# An Antibody at an Acid-Rimmed Tyrosine: Fifteen Mutations on One Target Surface

The target was a (2Fe-2S)-binding protein from Actinomycetota, a protein of the kind that carries an iron-sulfur cluster. The site posed a mixed chemical problem. Y57 offered a broad aromatic face, with F32 and the small A15 as further nonpolar surface. Around them lay acids, among them D14, E35, E60, E62, D71, D73 and D74, and one nearby base, K37. A binder here had to cover the nonpolar patches while answering, or at least tolerating, the negative charge.

The binder was an antibody Fv, a heavy and a light variable domain, with each chain numbered sequentially from its first residue. Every binding effect described here was computed, as were the structures; nothing was measured.

Target sequence: MAASKVATLGELTDAVPHRVEVDGVPVCLVRFGDEVKAIHDTCSHQEWSLTDGGTVYGNEVECSLHGSAFDLDDGRPSSLPATRPIPTFAVEIDGDAVLLDVHAPTNDAPFPDH

Starting antibody: VH: QVQLQESGPGLVQPSQSLSITCTVSGFSLTSYLMHWVRQSPGKGLEWLGVIINEGATRYNAAFISRLSISKDNSKSQVFFKMNSLQTNDTAIYFCVRADYRSIAMDYWGQGTLVTVSA VL: DVLMTQTPLSLPVSLGDQASISCRSSQTIERISGNTYLEWYLQKPGQSPKLLIYKVSNRFSGVPDRFSGSGSGTDFTLKISRVEAADLGVYYCFQGGQGPQTFGGGTKLEIK

Co-folded model of the target and the binder:
Amino acid sequence: MAASKVATLGELTDAVPHRVEVDGVPVCLVRFGDEVKAIHDTCSHQEWSLTDGGTVYGNEVECSLHGSAFDLDDGRPSSLPATRPIPTFAVEIDGDAVLLDVHAPTNDAPFPDH
Amino acid sequence: QVQLQESGPGLVQPSQSLSITCTVSGFSLTSYLMHWVRQSPGKGLEWLGVIINEGATRYNAAFISRLSISKDNSKSQVFFKMNSLQTNDTAIYFCVRADYRSIAMDYWGQGTLVTVSA
Amino acid sequence: DVLMTQTPLSLPVSLGDQASISCRSSQTIERISGNTYLEWYLQKPGQSPKLLIYKVSNRFSGVPDRFSGSGSGTDFTLKISRVEAADLGVYYCFQGGQGPQTFGGGTKLEIK
């Protein structure tokens, strides 16, 4: 599958996690100026949504439930209690369009069972 | 041009509260972390806290019971309030901008001296 | 809290000398992800601190290449290859990786 438009830059606020759903996959988008990072929206600890109250600090997003954090480049947990990575996706910016392909993750993290 | 300017009371009596306003220009508060740091002869540089996103805060545990940081994005202002000041709270107080991603504190205000004296 | 210990406390130099400043943390400041948020600041007399180095070894914009940072684990170093008068002042290391964020006690770079 090819990358598809999932958002516009204008609807993303810098460092505020933004949820989109692409082919049934929930994705957490984080904007930093003209760059956007994309990770699966489900915390690997207890499957809480990262965009539901999640906090960006450094190159990571922290889950609001128990404080697990994940690196935005490779999806690896950067703080406990999570110990498993989450899927990451490449993002292309074309004009104001944010493009990604959820079928082409950039790491080998397993998708959540659900 | 990035600018940060602290505005505080200068002199505070013991047990009173301190309020400092940081007014920024040249960038949007929605795009950066904003830290508070103080500097005193006895303790050097001390990190006090940071405001993240639209109100998420992290405070130094030594100050958490008496410290509050907030902001108004539309006014380009960050607010610092600390209760129950004592003489050892005498310091220069800085507001500091930081990049969300590197968390590096890249631009500091000039600082405002707060003296706590009976 | 993570204690950041700087040595020496005072470093007298002649202009043109190489200077080396050490910063040691009481525990690792590396995030599990591998990021190490170790920074160096210079405070000149009467001024606010200014960022020199972030993430151990990255020079901030406009910082001369005679400044270099290195280190890992708990041991970090700032080097100045040829000290100039503009480099005199107090150098601070800082860690932002473990809460609460903490500064070193400072190293004064001064003329012999």
């Amino acid at each position: 599958m090819a990358a598809s438009k999932v958002a516009t830059l204008g609807e993303l606020t810098d460092a505020v996690p933004h949820r989109v759903e692409v082919d049934g996959v929930p994705v957490c988008l984080v904007r930093f100026g003209d760059e956007v990072k994309a990770i699966h929206d489900t915390c690997s600890h207890q499957e809480w949504s990262l965009t539901d109250g999640g906090t960006v600090y450094g190159n990571e997003v922290e889950c609001s439930l128990h404080g697990s954090a994940f690196d935005l480049d490779d999806g690896r947990p950067s703080s406990l209690p999570a110990t498993r990575p989450i899927p990451t996706f490449a993002v292309e910016i074309d004009g104001d369009a944010v493009l990604l392909d959820v079928h082409a993750p950039t790491n080998d993290a397993p998708f959540p069972d659900h | 041009q990035v600018q940060l300017q602290e505005s505080g009371p200068g002199l505070v009596q013991p047990s009173q509260s301190l309020s400092i306003t940081c007014t920024v220009s040249g960038f949007s508060l929605t795009s950066y972390l904003m830290h508070w740091v103080r500097q005193s002869p006895g303790k050097g540089l001390e990190w006090l806290g940071v405001i993240i996103n639209e109100g998420a805060t992290r405070y130094n545990a030594a100050f958490i019971s008496r410290l509050s940081i907030s902001k108004d994005n539309s006014k380009s202002q960050v607010f610092f309030k600390m209760n129950s000041l004592q003489t050892n709270d005498t310091a220069i107080y800085f507001c500091v901008r930081a990049d969300y991603r590197s968390i590096a504190m890249d631009y500091w205000g000039q600082g405002t001296l707060v003296t706590v004296s009976a | 809290d993570v204690l950041m210990t700087q040595t020496p406390l005072s470093l007298p130099v002649s202009l043109g000398d190489q200077a080396s400043i050490s910063c040691r943390s009481s525990q690792t400041i590396e995030r599990i992800s591998g990021n190490t948020y170790l920074e160096w600041y210079l405070q000149k007399p009467g001024q606010s601190p200014k960022l020199l180095i972030y993430k151990v070894s990255n020079r901030f914009s406009g910082v001369p290449d005679r400044f270099s940072g290195s280190g890992s684990g708990t041991d970090f170093t700032l080097k100045i290859s040829r000290v100039e008068a503009a480099d005199l002042g107090v150098y601070y290391c800082f860690q932002g990786g473990q809460g609460p964020q903490t500064f070193g006690g400072g190293t004064k770079l001064e003329i012999k």

In the starting model, heavy L33, V50, I52 and I103 lay against target Y57. Each design below carried one mutation and was compared with the working design, meaning the best found up to that point.

## 1. Heavy chain, R to G at position 58

The prediction for the R58G variant was that it would bind the target far worse, so the working design stayed as it was. R58, in CDR-H2, had rested on target Y57 and formed a salt bridge with E62. Glycine has no side chain with which to do either, which probably explains the loss. The variant's modelled pose was too uncertain for its new contacts to be read.

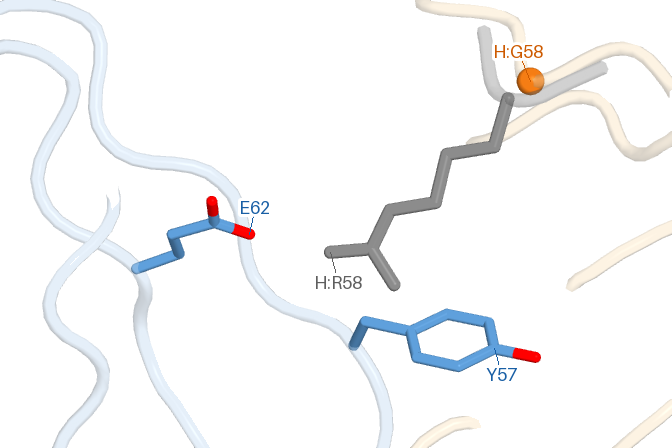
Heavy R58G beside target residues Y57 and E62, with the old side chain in gray, the new one in orange and the target in blue. Here and below, any dashes link polar atoms that lie close in one sampled model; only those that persist from model to model count as bonds in the text.

## 2. Heavy chain, S to N at position 31

The S31N variant's predicted grip on the target was about as tight as before, and the mutation was not kept. S31, in CDR-H1, had touched target D14 and hydrogen-bonded to it. N31 made only marginal contact with that acid, and a hydrogen bond from the backbone of light S33 to target R76 disappeared as well. The S31 contact therefore seems to have contributed little.

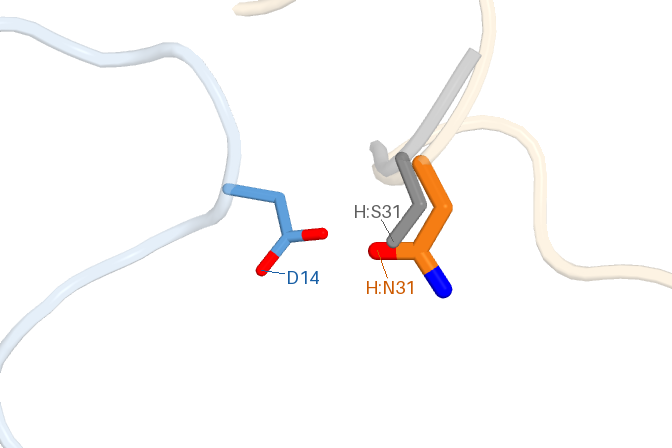
Heavy S31N beside target residue D14.

## 3. Heavy chain, I to Y at position 103

Against the working design, the I103Y variant lost heavily on predicted affinity and was set aside. I103, in CDR-H3, had packed on target Y57. Tyrosine is larger and carries a polar hydroxyl, and a likely reading is that the space beside Y57 did not accommodate it. With no reliable pose for the variant, this remains an inference from size and polarity.

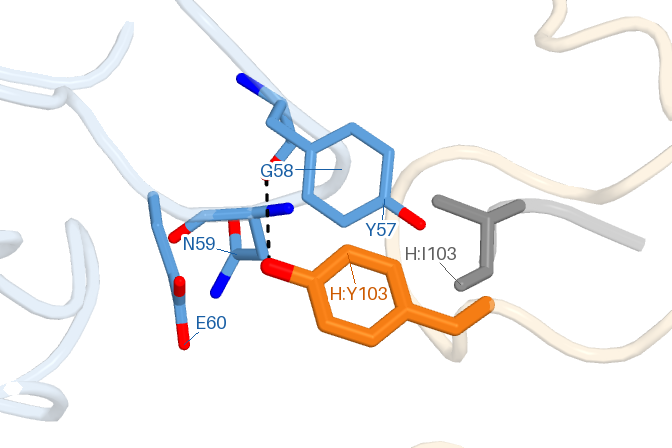
Heavy I103Y beside target residues Y57, G58, N59 and E60.

## 4. Heavy chain, S to R at position 31

Against the working design, S31R likely tied on binding, by prediction, and it was not carried forward. The serine's hydrogen bond to target D14 gave way to a salt bridge with the same acid, and the arginine also lay against it. On paper this was the stronger interaction, yet no gain was predicted. The contacts do not show why. Together with asparagine's result, it suggests that this position had little influence.

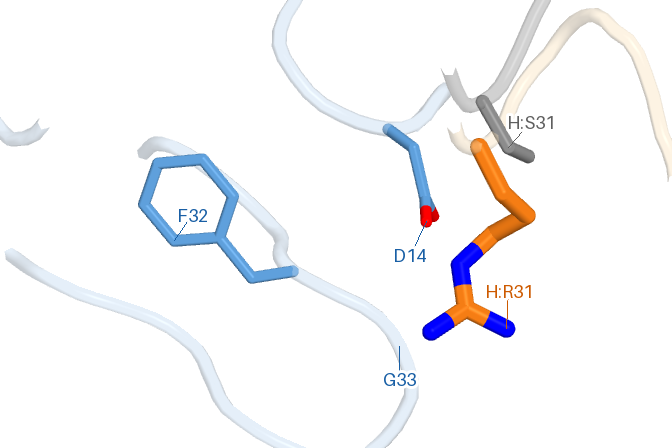
Heavy S31R beside target residues D14, F32 and G33.

## 5. Heavy chain, Y to D at position 100

Against the working design, Y100D was predicted to leave a far poorer binder, and the tyrosine was retained. Y100, in CDR-H3, had packed on target A15 and F32, while its backbone paired with that of G58. Aspartate replaced a large aromatic ring with a short, negatively charged group, in a neighborhood that already held the acid D14. Loss of nonpolar cover and charge repulsion are both plausible causes, though no dependable pose emerged to test them.

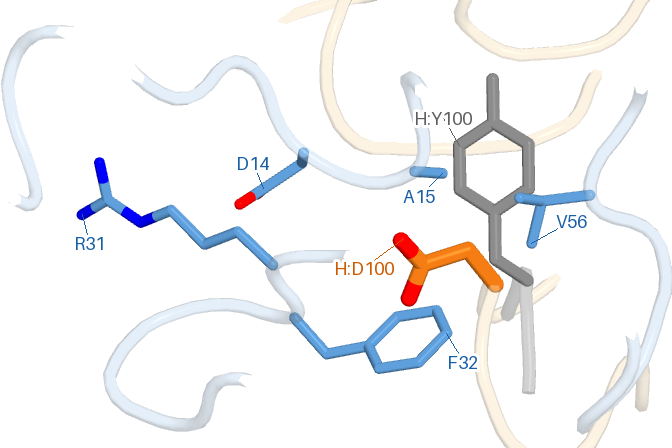
Heavy Y100D, laid onto the earlier design's pose, beside target residues D14, A15, R31, F32 and V56.

## 6. Heavy chain, I to F at position 52

Introduced into the binder, I52F gave a predicted affinity that was severely compromised, and the working design did not change. I52, in CDR-H2, had packed on target T55 and Y57. Phenylalanine is also nonpolar, so lost greasiness cannot be the explanation; its greater bulk is the likelier problem. The model placed the variant too uncertainly to show where any clash might lie.

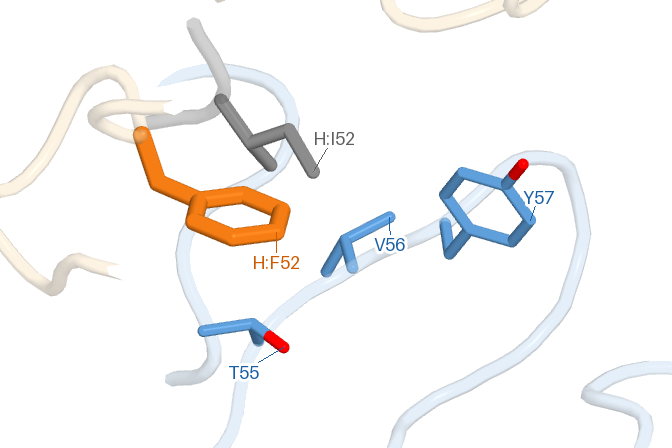
Heavy I52F beside target residues T55, V56 and Y57.

## 7. Light chain, I to A at position 32

For the I32A variant, the prediction was better binding to the target, and it became the new working design. In CDR-L1, I32 had packed on target S78, and the smaller alanine still did. Elsewhere, light Y37 gained a contact with target G58, while heavy S31 no longer packed on D14. These shifts do not clearly account for the gain; possibly a small side chain simply suited the small, polar S78 better.

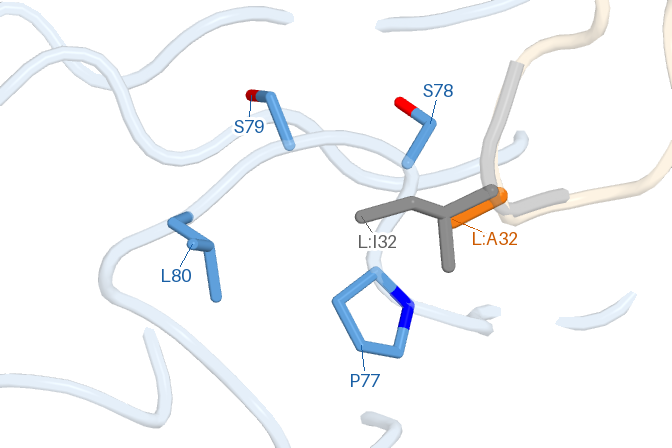
Light I32A beside target residues P77, S78, S79 and L80.

## 8. Heavy chain, R to N at position 101

The R101N variant's predicted grip on the target was looser than before, and the mutation was dropped. R101, in CDR-H3, had packed on target F32 and N59 and formed salt bridges with E35 and D73, although it also sat near the like-charged K37. N101 kept the hydrogen bonds to N59 but lost the packing and the salt bridges. Asparagine offered neither arginine's charge nor its long carbon chain, which is probably why the variant suffered.

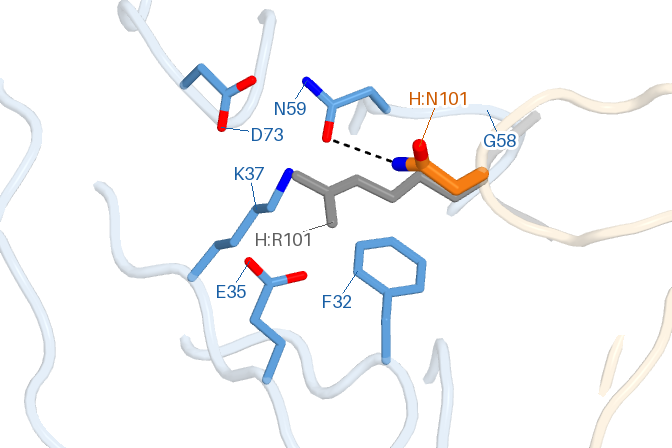
Heavy R101N beside target residues F32, E35, K37, G58, N59 and D73.

## 9. Heavy chain, Y to F at position 100

Against the working design, the Y100F variant tied on predicted affinity and was not adopted. The mutation removed only the tyrosine's hydroxyl. F100 still packed on target A15, added contacts with D14 and F32, and kept the backbone pairing with G58; light Y37 lost its touch on G58. The hydroxyl therefore appears dispensable, and the extra contacts brought no predicted benefit.

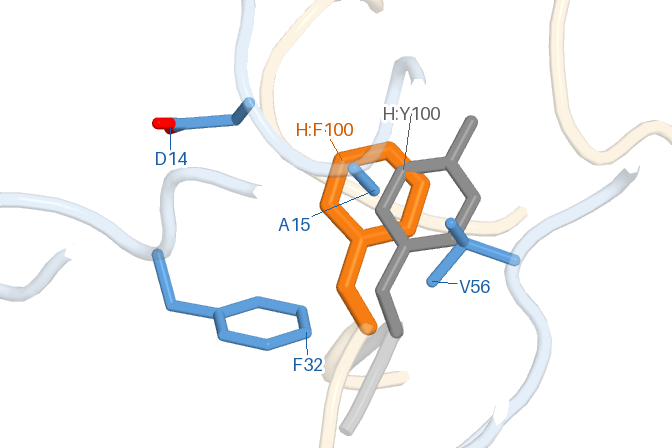
Heavy Y100F beside target residues D14, A15, F32 and V56.

## 10. Heavy chain, Y to L at position 100

Against the working design, now carrying light A32, Y100L likely won on binding, by prediction, and was carried forward. L100 kept the packing on target A15 and the backbone pairing with G58. Other contacts vanished: the backbone pairing of heavy R101 with N59, and the packing of light S33 on S78 and of light Y37 on G58. The contact list thus does not explain the improvement. It does show that an aromatic ring was not needed for the nonpolar contact with A15.

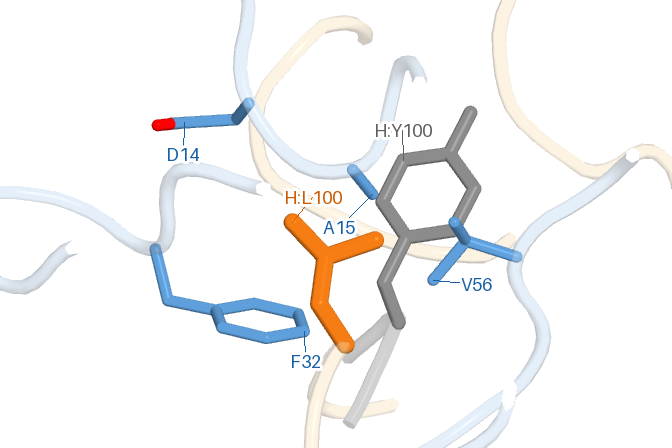
Heavy Y100L beside target residues D14, A15, F32 and V56.

## 11. Heavy chain, R to L at position 101

Against the working design, R101L was predicted to leave a better binder, and it was kept. By this stage R101 packed on target F32 and formed a salt bridge with E35, still close to K37. L101 gave up the salt bridge and packed on F32 and N59. Light S33 gained a hydrogen bond to D74, while light R31 lost one to the backbone of S78. A nonpolar side chain against F32 probably repaid the lost charge, something the polar asparagine could not do.

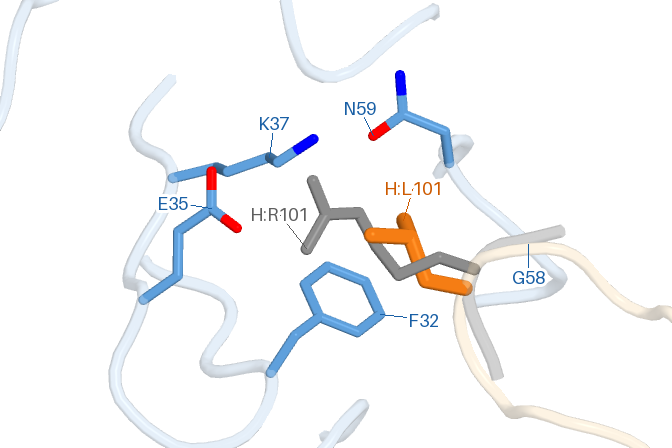
Heavy R101L beside target residues F32, E35, K37, G58 and N59.

## 12. Heavy chain, I to L at position 103

Introduced into the binder, I103L gave a predicted affinity that was conserved, and the isoleucine stayed. L103 packed on target Y57, as I103 had, and also reached G58, while heavy V50 lost its contact with Y57. The two side chains are equal in size and similarly nonpolar, which fits the near-equal result.

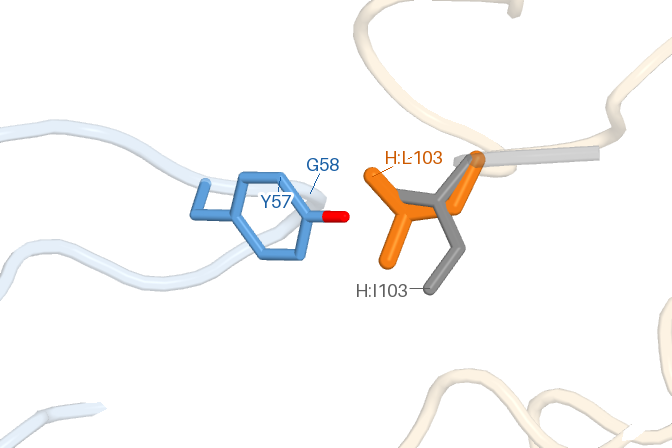
Heavy I103L beside target residues Y57 and G58.

## 13. Light chain, S to G at position 33

For the S33G variant, the prediction was binding about as good as before, so the serine remained. S33, in CDR-L1, had packed on target D71 and hydrogen-bonded to D74. With glycine the packing was lost, but the backbone at position 33 now hydrogen-bonded to D74. Light A32 meanwhile exchanged a backbone hydrogen bond to R76 for packing on that residue. The backbone bond may have made up for the missing side chain.

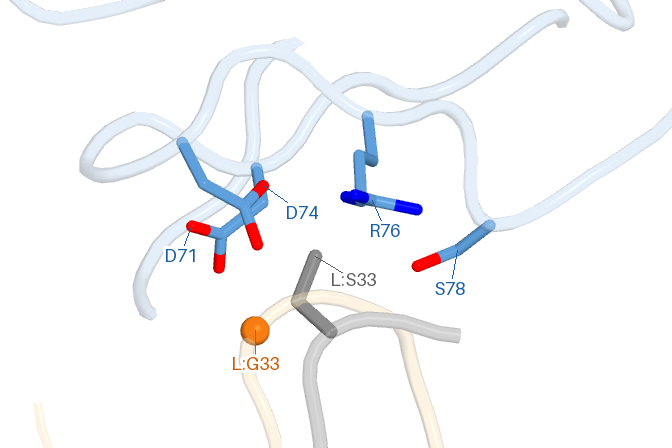
Light S33G beside target residues D71, D74, R76 and S78.

## 14. Heavy chain, L to T at position 101

The L101T variant's predicted grip on the target was far looser than before, and L101 was retained. Threonine still touched target F32 but no longer packed on N59. Light S33 lost its hydrogen bond to D74, while light R31 regained one to the backbone of S78. Threonine is smaller and more polar than leucine, so weaker nonpolar cover is the probable cause.

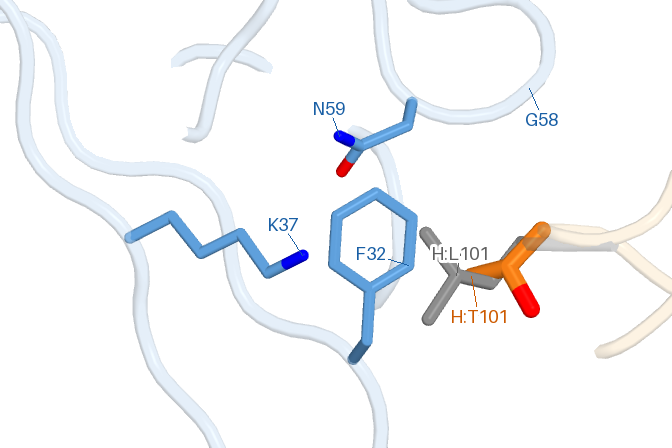
Heavy L101T beside target residues F32, K37, G58 and N59.

## 15. Heavy chain, E to P at position 54

Against the working design, the E54P variant tied on predicted affinity, and it was not taken up. E54, in CDR-H2, had made no steady contact with the target. P54 packed on target V16, but light S33 lost its hydrogen bond to D74. The new nonpolar contact may have been offset by that loss.

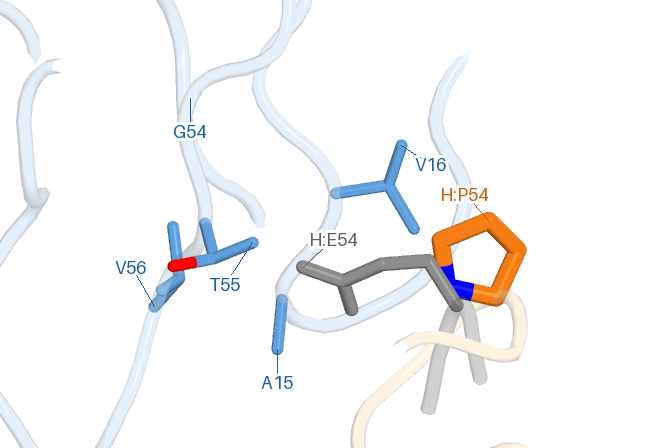
Heavy E54P beside target residues A15, V16, G54, T55 and V56.

## The final design

The best design overall was the one reached at the eleventh mutation. It combined light I32A, heavy Y100L and heavy R101L, and was predicted to bind far better than the starting antibody.

Final antibody: VH: QVQLQESGPGLVQPSQSLSITCTVSGFSLTSYLMHWVRQSPGKGLEWLGVIINEGATRYNAAFISRLSISKDNSKSQVFFKMNSLQTNDTAIYFCVRADLLSIAMDYWGQGTLVTVSA VL: DVLMTQTPLSLPVSLGDQASISCRSSQTIERASGNTYLEWYLQKPGQSPKLLIYKVSNRFSGVPDRFSGSGSGTDFTLKISRVEAADLGVYYCFQGGQGPQTFGGGTKLEIK

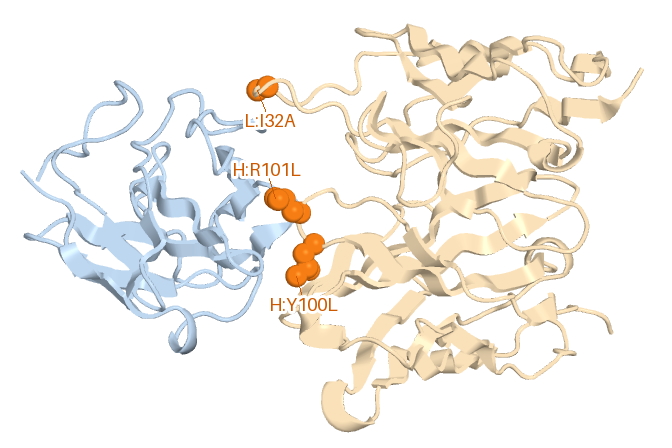
The whole final complex, with the target in pale blue, the binder in pale orange and the side chains that differ from the start as orange spheres.

## What this target wants from a binder

The predictions favor a nonpolar heavy-chain center over target Y57. At heavy 103, isoleucine and leucine served equally, while tyrosine failed. At heavy 52, isoleucine is the safer choice, since phenylalanine was predicted to fail. Heavy L33 and V50 also face Y57 but were never varied.

In CDR-H3, position 100 favors leucine over tyrosine or phenylalanine beside A15 and F32, and an acid should be avoided. Position 101 favors leucine against F32 and N59; arginine was workable, but the short polar asparagine and threonine were not good substitutes.

Charge appears to matter at heavy R58, which pairs with E62, though only glycine was tried there. Light R31, N35 and Q101 meet E60, D71 and Y57 in the final model and are reasonable to keep, but they remain untested. At light 32, small alanine is favored over isoleucine. Heavy 31, heavy 54 and light 33 tolerated every change tried, so they offer freedom rather than leverage.